Mutations in a minibinder against an Enterobacteriaceae DUF4431 protein

The surface covered on this DUF4431 domain-containing protein ran from a short helix and its adjoining loop across a largely hydrophobic sheet to an exposed strand edge. A 63-residue minibinder lay over it with two helices and a short strand. All structures and outcomes here were computed, and no affinity was measured.

Target sequence: MKKIIYLLLLASFHTFAMGENIYDYKNLIGYTVIAVSKIDGNFDGCDYRKPIVLENDMVLRCSSLDFGYAYYPMVVVLSKDMGKGYSIKTIIDNKVYDMEPILKSNKRH

Starting binder: MTAEELKALAKELHKQSEEYEQAGGDDQDELLEIYIATLQKFLAEAKKLMKKGEINFDFDWSQ

In silico complex, binder last:
Amino acid sequence: MKKIIYLLLLASFHTFAMGENIYDYKNLIGYTVIAVSKIDGNFDGCDYRKPIVLENDMVLRCSSLDFGYAYYPMVVVLSKDMGKGYSIKTIIDNKVYDMEPILKSNKRH
Amino acid sequence: MTAEELKALAKELHKQSEEYEQAGGDDQDELLEIYIATLQKFLAEAKKLMKKGEINFDFDWSQ
Repeated sequence: MKKIIYLLLLASFHTFAMGENIYDYKNLIGYTVIAVSKIDGNFDGCDYRKPIVLENDMVLRCSSLDFGYAYYPMVVVLSKDMGKGYSIKTIIDNKVYDMEPILKSNKRH
Repeated sequence: MTAEELKALAKELHKQSEEYEQAGGDDQDELLEIYIATLQKFLAEAKKLMKKGEINFDFDWSQ
């Protein structure tokens, strides 16, 4: 509940402060929601190449180190067509996580 | 909200994303706020449907 107060003194010295999740959500511009699923268990953040197995049988892999925790969370999957593959981002418990791209191939793998 | 209405909301979200990308600098702040509000509604409504037992939604991006 502090959005209003910061406009007075902090605007000239701080980065634009839209809130934590709002910064993440701007990164989703250009992406399209392709699925909503969930993790059947605890999600304890991302580590490079960590597999994220969704109940819709998608398997994604984290592309960054991110701390987080969620219990049986909903996962929103978004993609952007990059030509040779898809850039993948997810929203898990209101936080955006980057995933390894999925290459276009002759098979679904 | 129904699953079909959620799919429509996802399409609106994509439309708003495109509008942001096509906008000149004058309107981008307002368009971003609209996009974020729509995204937040999408997340809330998707979570409600998931609690009712609708676990997985696949969205077809029309070509």

The binder's first helix met target residues I29 to T32, its second crossed target Y25, V76, I91 and M74, and its F57 and F59 paired backbones with target V36 and I34. Each candidate was built on and compared with the baseline, the best design up to that point. All mutations were in the binder.

Introduced into the starting design, S17A/L43V/N56S produced a predicted loss in binding. A17 could not keep serine's hydrogen bond to the target G30 backbone, and S56 lost the bond to target S37. V43 also withdrew from target V76 and I91, so three small losses may have added up.

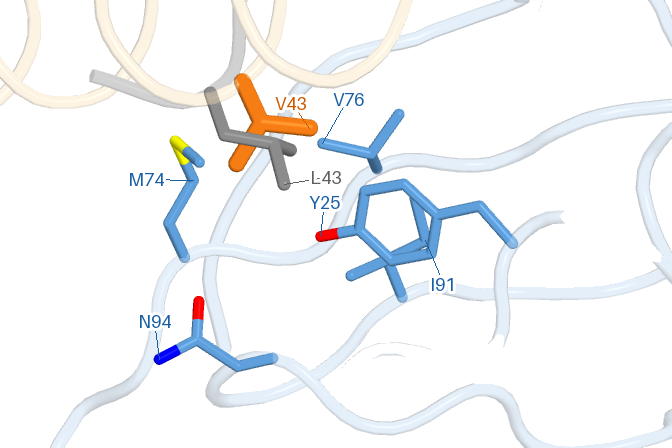
L43V beside target Y25, M74, V76 and I91, with the old side chain gray, the new one orange and target residues blue. Each close-up shows one of several predicted models, with close polar atoms joined by dashes; some don't hold up in repeat predictions, and the text doesn't count them.

For the E21H/I36L/L43V variant, computed binding strength shrank sharply. H21 moved from target I29 to G30, L36 kept isoleucine's contacts with target I22 and Y25, and V43 only grazed the sheet. These modest changes did not explain so large a drop.

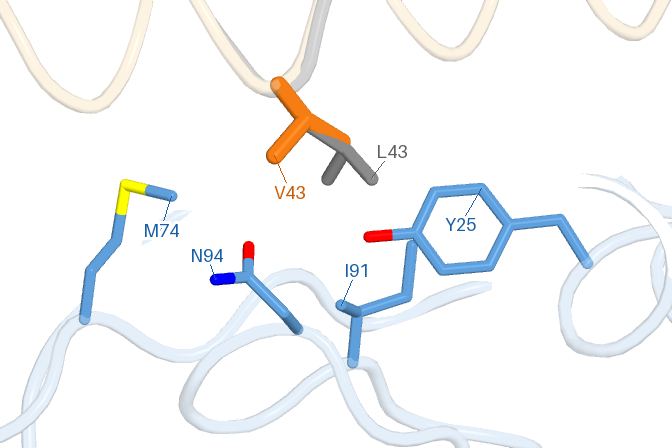
L43V near target Y25, M74, I91 and N94, with the old binder laid onto the new pose.

E21D/L32M/D58Q seemed to hurt predicted binding. The shorter D21 no longer reached target I29, while M32 still lay against target K26 and I29 and Q58 remained peripheral. Binder F59 also lost its packing on target A35 and V36, which may have contributed.

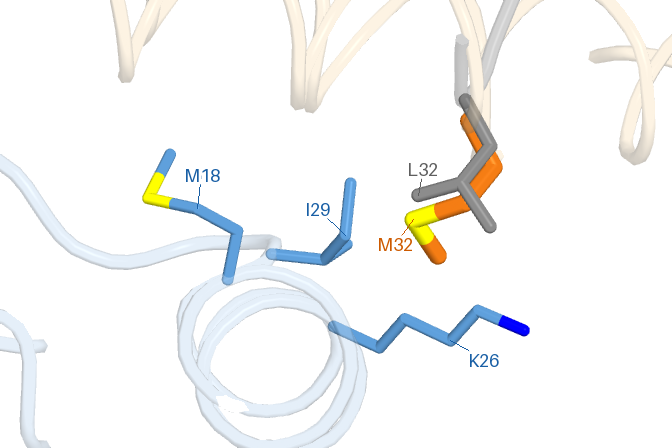
L32M with target M18, K26 and I29.

The model suggested that L32A/L39F hindered recognition of the target. Alanine was too short to cover target K26 and I29 as leucine had. F39 kept target I91 but traded Y25 for L28 and L78, and the larger ring apparently offered no adequate compensation.

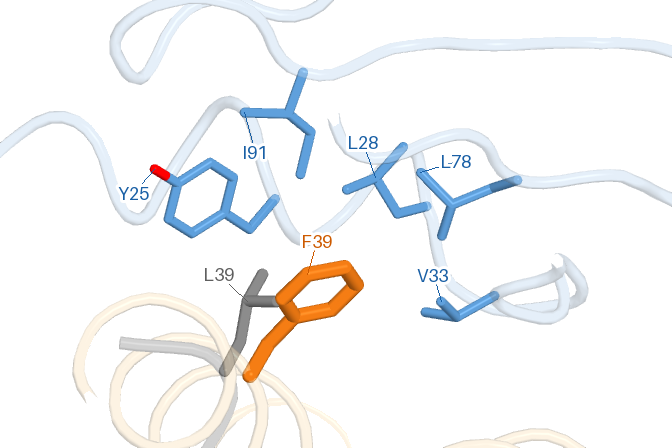
L39F among target Y25, L28, V33, L78 and I91.

In this model, E21Y/N56Y/F57H left the binder about as good at binding as before. Y21 packed on target I29 and G30 and hydrogen-bonded to the I29 backbone. Y56 and H57 largely left the target, and both backbone pairings along the strand disappeared. The tyrosine at 21 may have offset those losses, but the starting design remained the baseline.

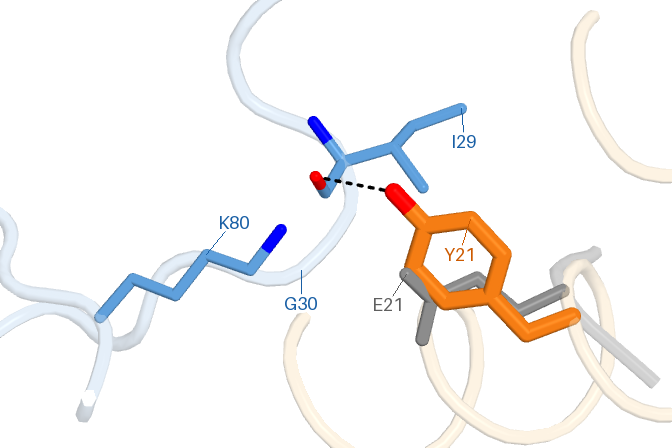
E21Y with target I29, G30 and K80.

Adding Q40V/L43V produced essentially no net change in predicted binding. V43 again lost close packing on target V76 and I91, while V40 settled against target Y25, which glutamine had only brushed. One hydrophobic contact may have replaced another, and this result cautioned against blaming L43V alone for the earlier drops.

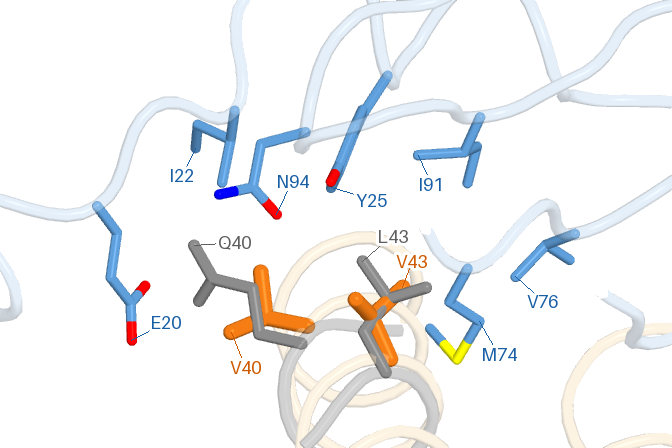
Q40V and L43V with target I22, Y25, M74, V76 and I91.

With A46Y/F57V/F59W, modelled binding weakened. Y46 reached target V36 and V76 and bonded to the S37 backbone. However, V57 and W59 lost both backbone pairings, and W59 retained only target V36 of phenylalanine's four packing partners. The new helix contacts apparently did not make up for the loosened strand.

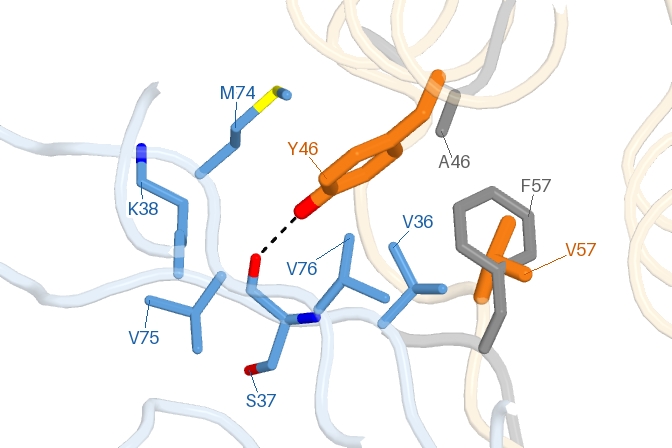
A46Y and F57V with target V36, S37, M74 and V76.

A10V/L32Y/F42E appeared to harm computed binding, and the pose shifted. V10 touched target T32, and Y32 bonded to the backbone of target Y25 and K26. E42 bonded to the target V33 backbone but gave up V36 and V76, a hydrophobic patch that probably suited a carboxylate poorly. Binder H14 and S17 lost their hydrogen bonds as well.

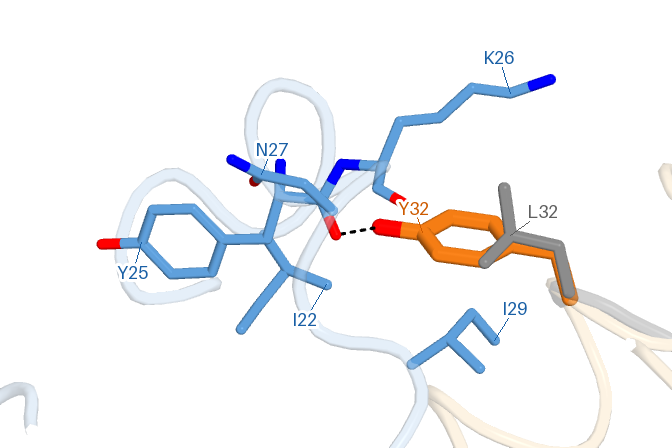
L32Y near target Y25, K26 and I29, with the old binder laid onto the new pose.

The prediction for S17Q/I36V/K47R was poorer recognition. Q17 added a bond to the target Y31 backbone, R47 added one to target N94, and V36 still packed on target I22 and Y25. Meanwhile binder H14 lost its bond to target T32 and binder Y35 lost its hold on target L28, so the longer glutamine may have crowded its neighbours.

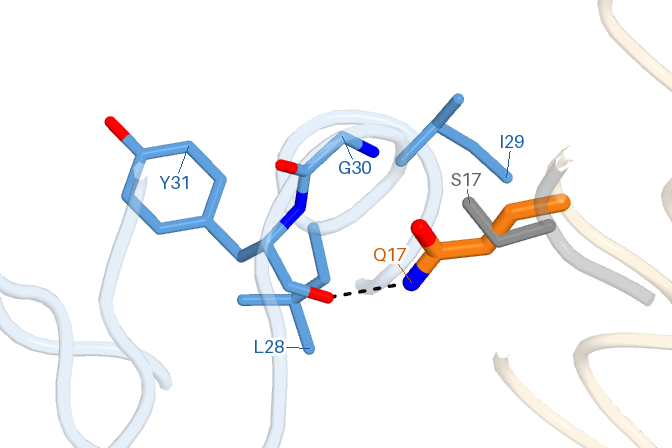
S17Q beside target L28, I29, G30 and Y31.

M50F/I55T/D58E left the modelled binder better at binding and became the baseline. F50 kept target K38 and M74 and exchanged S37 for P73, whose ring is a natural partner for an aromatic side chain. T55 stayed on target K38 while adding a hydrogen bond to target E55, as did binder N56. E58 remained peripheral. The aromatic packing and new polar bonds were both plausible causes, and neither was isolated.

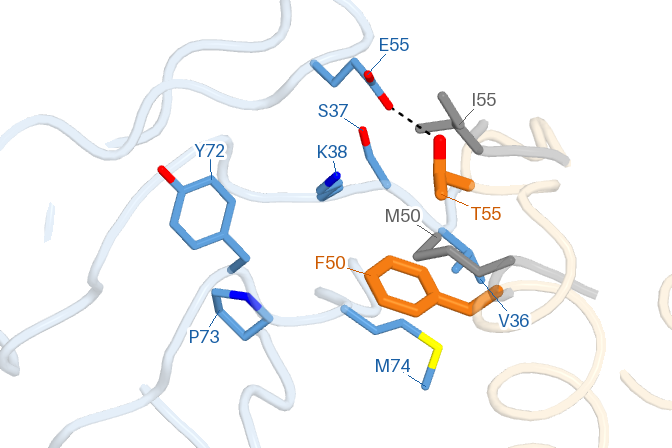
M50F and I55T with target S37, K38, E55, P73 and M74.

Introduced into this new baseline, L39A/F42L/E58Y lowered predicted binding. A39 lost target Y25, and L42 merely skimmed target V33 where phenylalanine had covered V33, V36 and V76. Y58 gained nothing. Shrinking two central side chains probably left the hydrophobic surface underfilled.

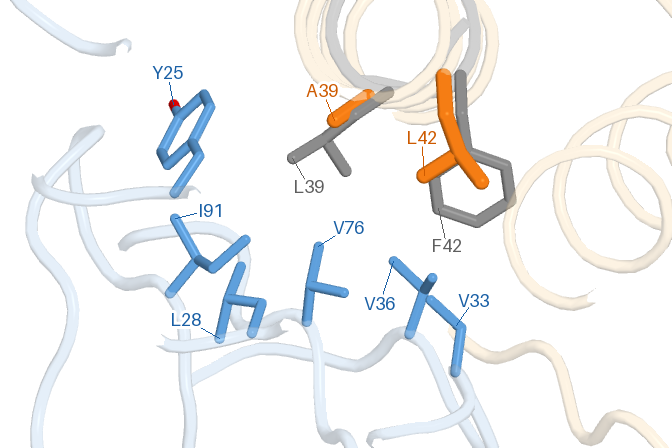
L39A and F42L with target Y25, V33, V36 and V76.

For Y35A/L43F/A46L, the computed strength of binding fell steeply. A35 lost both the packing and the backbone hydrogen bond that tyrosine had made with target L28. F43 and L46 touched more of the target, but L46 took up target V36 as binder F42 lost it. The missing tyrosine and crowding over the sheet could each have contributed.

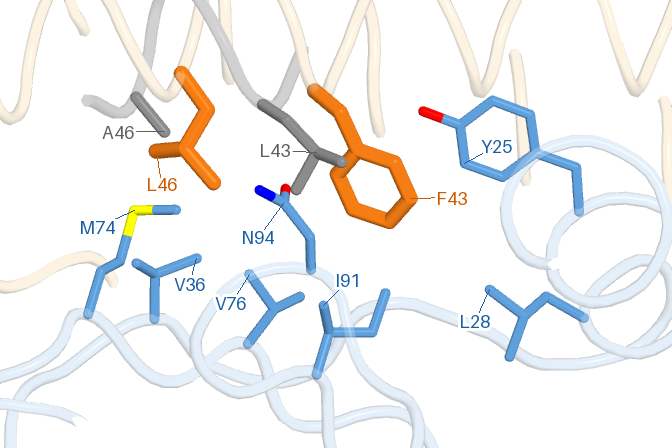
L43F and A46L with target Y25, L28, V36, M74, V76 and I91.

Y35F/F57Y/F59H looked detrimental to modelled binding. F35 preserved the packing but lacked the hydroxyl that had bonded to the target L28 backbone. Y57 kept its backbone pairing without packing on target V36. The more polar H59 lost its pairing and nearly all contact with target V33 to V36, a stretch that seemed to prefer phenylalanine.

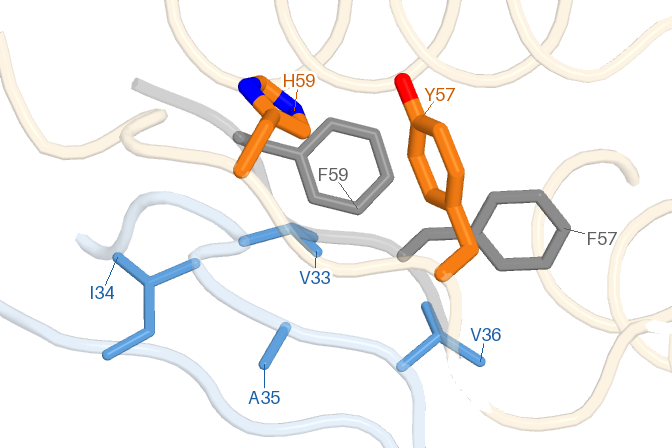
F57Y and F59H along target V33, I34, A35 and V36.

The model indicated that Y20F/E21K impaired recognition. F20 packed on target I29 as tyrosine had, but K21 left that residue and only brushed target G30. Lysine may have been unwelcome near target K26 and K80, although lost packing by binder I36 and F59 clouded the explanation.

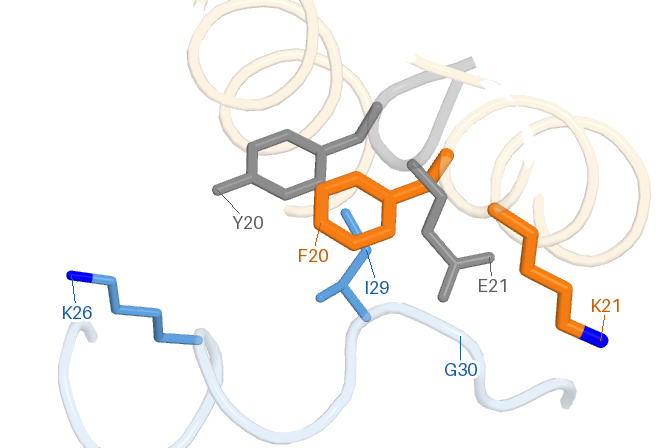
Y20F and E21K with target K26, I29 and G30.

By the same calculation, L32K/L43M/F57L left the binder worse at binding. K32 kept target I29 but lost K26, possibly through repulsion between like charges. M43 added target V76, while L57 kept the backbone pairing with target V36 without packing on it.

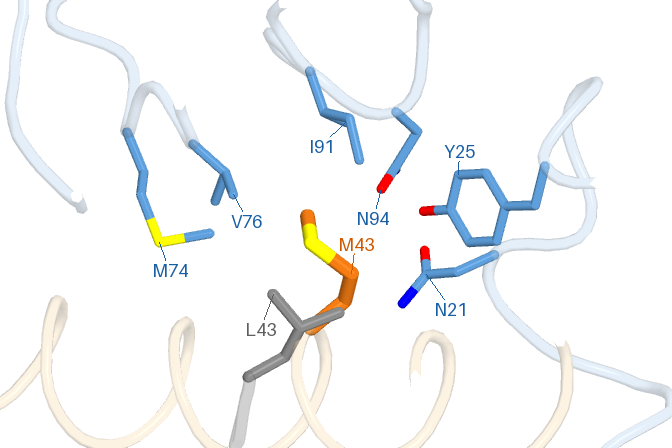
L43M with target Y25, M74, V76 and I91.

Placed in the baseline, F57I/W61P produced a predicted gain in binding and was carried forward. I57 kept the backbone pairing with target V36, and binder F50 took up packing on that residue. P61 exchanged tryptophan's contacts with target T32 and V33 for packing on I34. Isoleucine favors strands and proline restricts the backbone, so the pair may have steadied the tail, even though the bonds to target E55 lapsed.

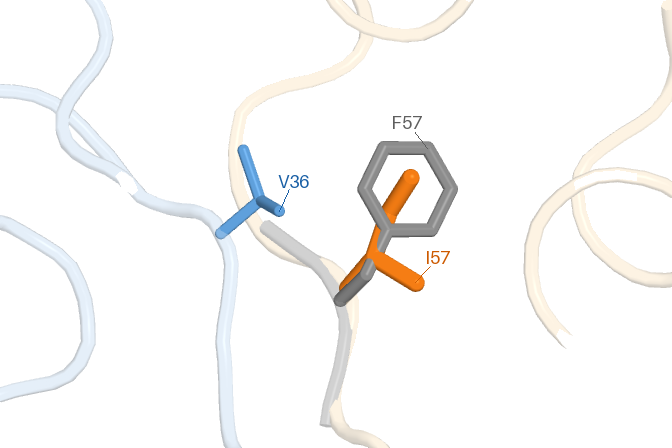
F57I beside target V36.

For the A3E/E30R/E54I variant, predicted binding grew, and it became the baseline. None of these positions touched the target steadily before or after. Binder T55 and N56 regained their bonds to target E55, and binder F50 returned from target V36 and S37 to P73. Any effect was presumably indirect, and the contacts did not reveal its origin.

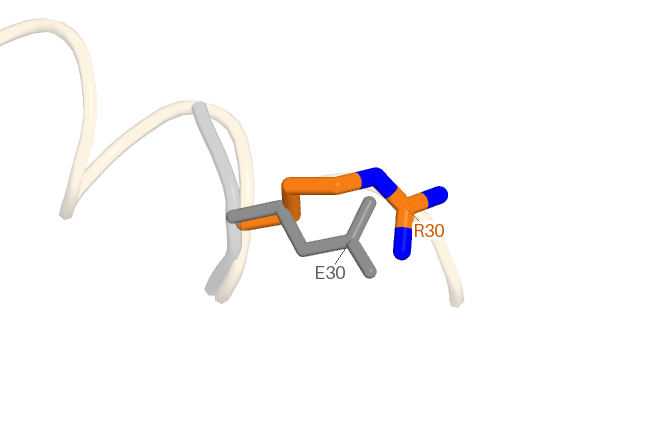
E30R, with no target residue close enough to be drawn.

F42Y/I57G/F59L seemed to hurt modelled binding severely. Y42 kept target V33 and V76 but lost V36. G57 and L59 left the target altogether, and binder T55 lost target K38 and E55. Flexible glycine and the missing aromatic ring probably released the strand along with the preceding loop.

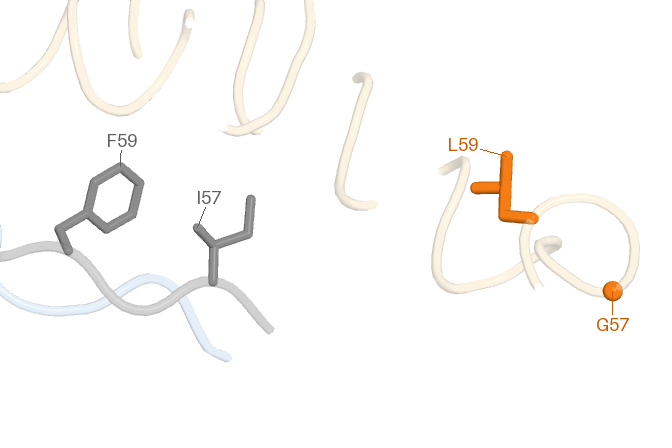
I57G and F59L, with the old binder laid onto the new pose and no target residue close enough to be drawn.

The best design overall carried A3E/E30R/M50F/E54I/I55T/F57I/D58E/W61P. It was predicted to bind far better than the start, with a confidently modelled interface.

Final binder: MTEEELKALAKELHKQSEEYEQAGGDDQDRLLEIYIATLQKFLAEAKKLFKKGITNIEFDPSQ

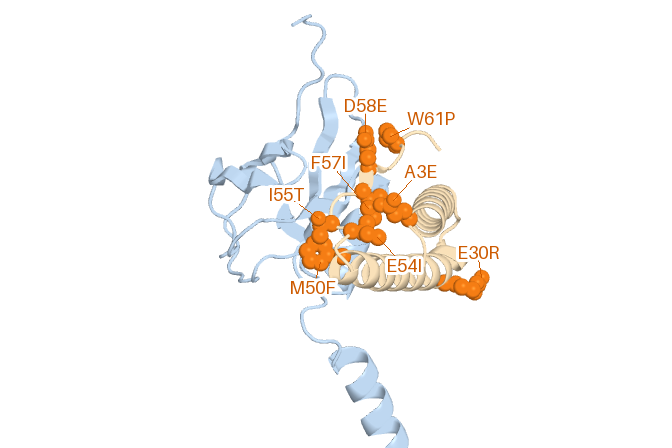
The final complex, with the target pale blue, the binder pale orange and side chains that differ from the start as orange spheres.

The predictions favored a hydrophobic second helix with closely fitted side chains: L32 on target K26 and I29, I36 and L39 on target Y25, and F42 over target V33, V36 and V76. Binder Y35 supplied both a ring and a hydroxyl to target L28, while H14 and the small, polar S17 bonded to target T32 and G30. At the far end they favored aromatic F50 by target P73 and M74, polar T55 and N56 by target E55, and a strand paired through I57 and F59, followed by P61.

Candidates that shrank the side chains at binder positions 32, 35, 39 or 42, enlarged A46, placed lysine at 21 or 32, or replaced F59 were all predicted to bind worse, most sharply among the strand changes when glycine also occupied 57. Extra contacts often failed to help when existing ones were displaced. Because every candidate combined mutations, these preferences remained inferences about individual positions.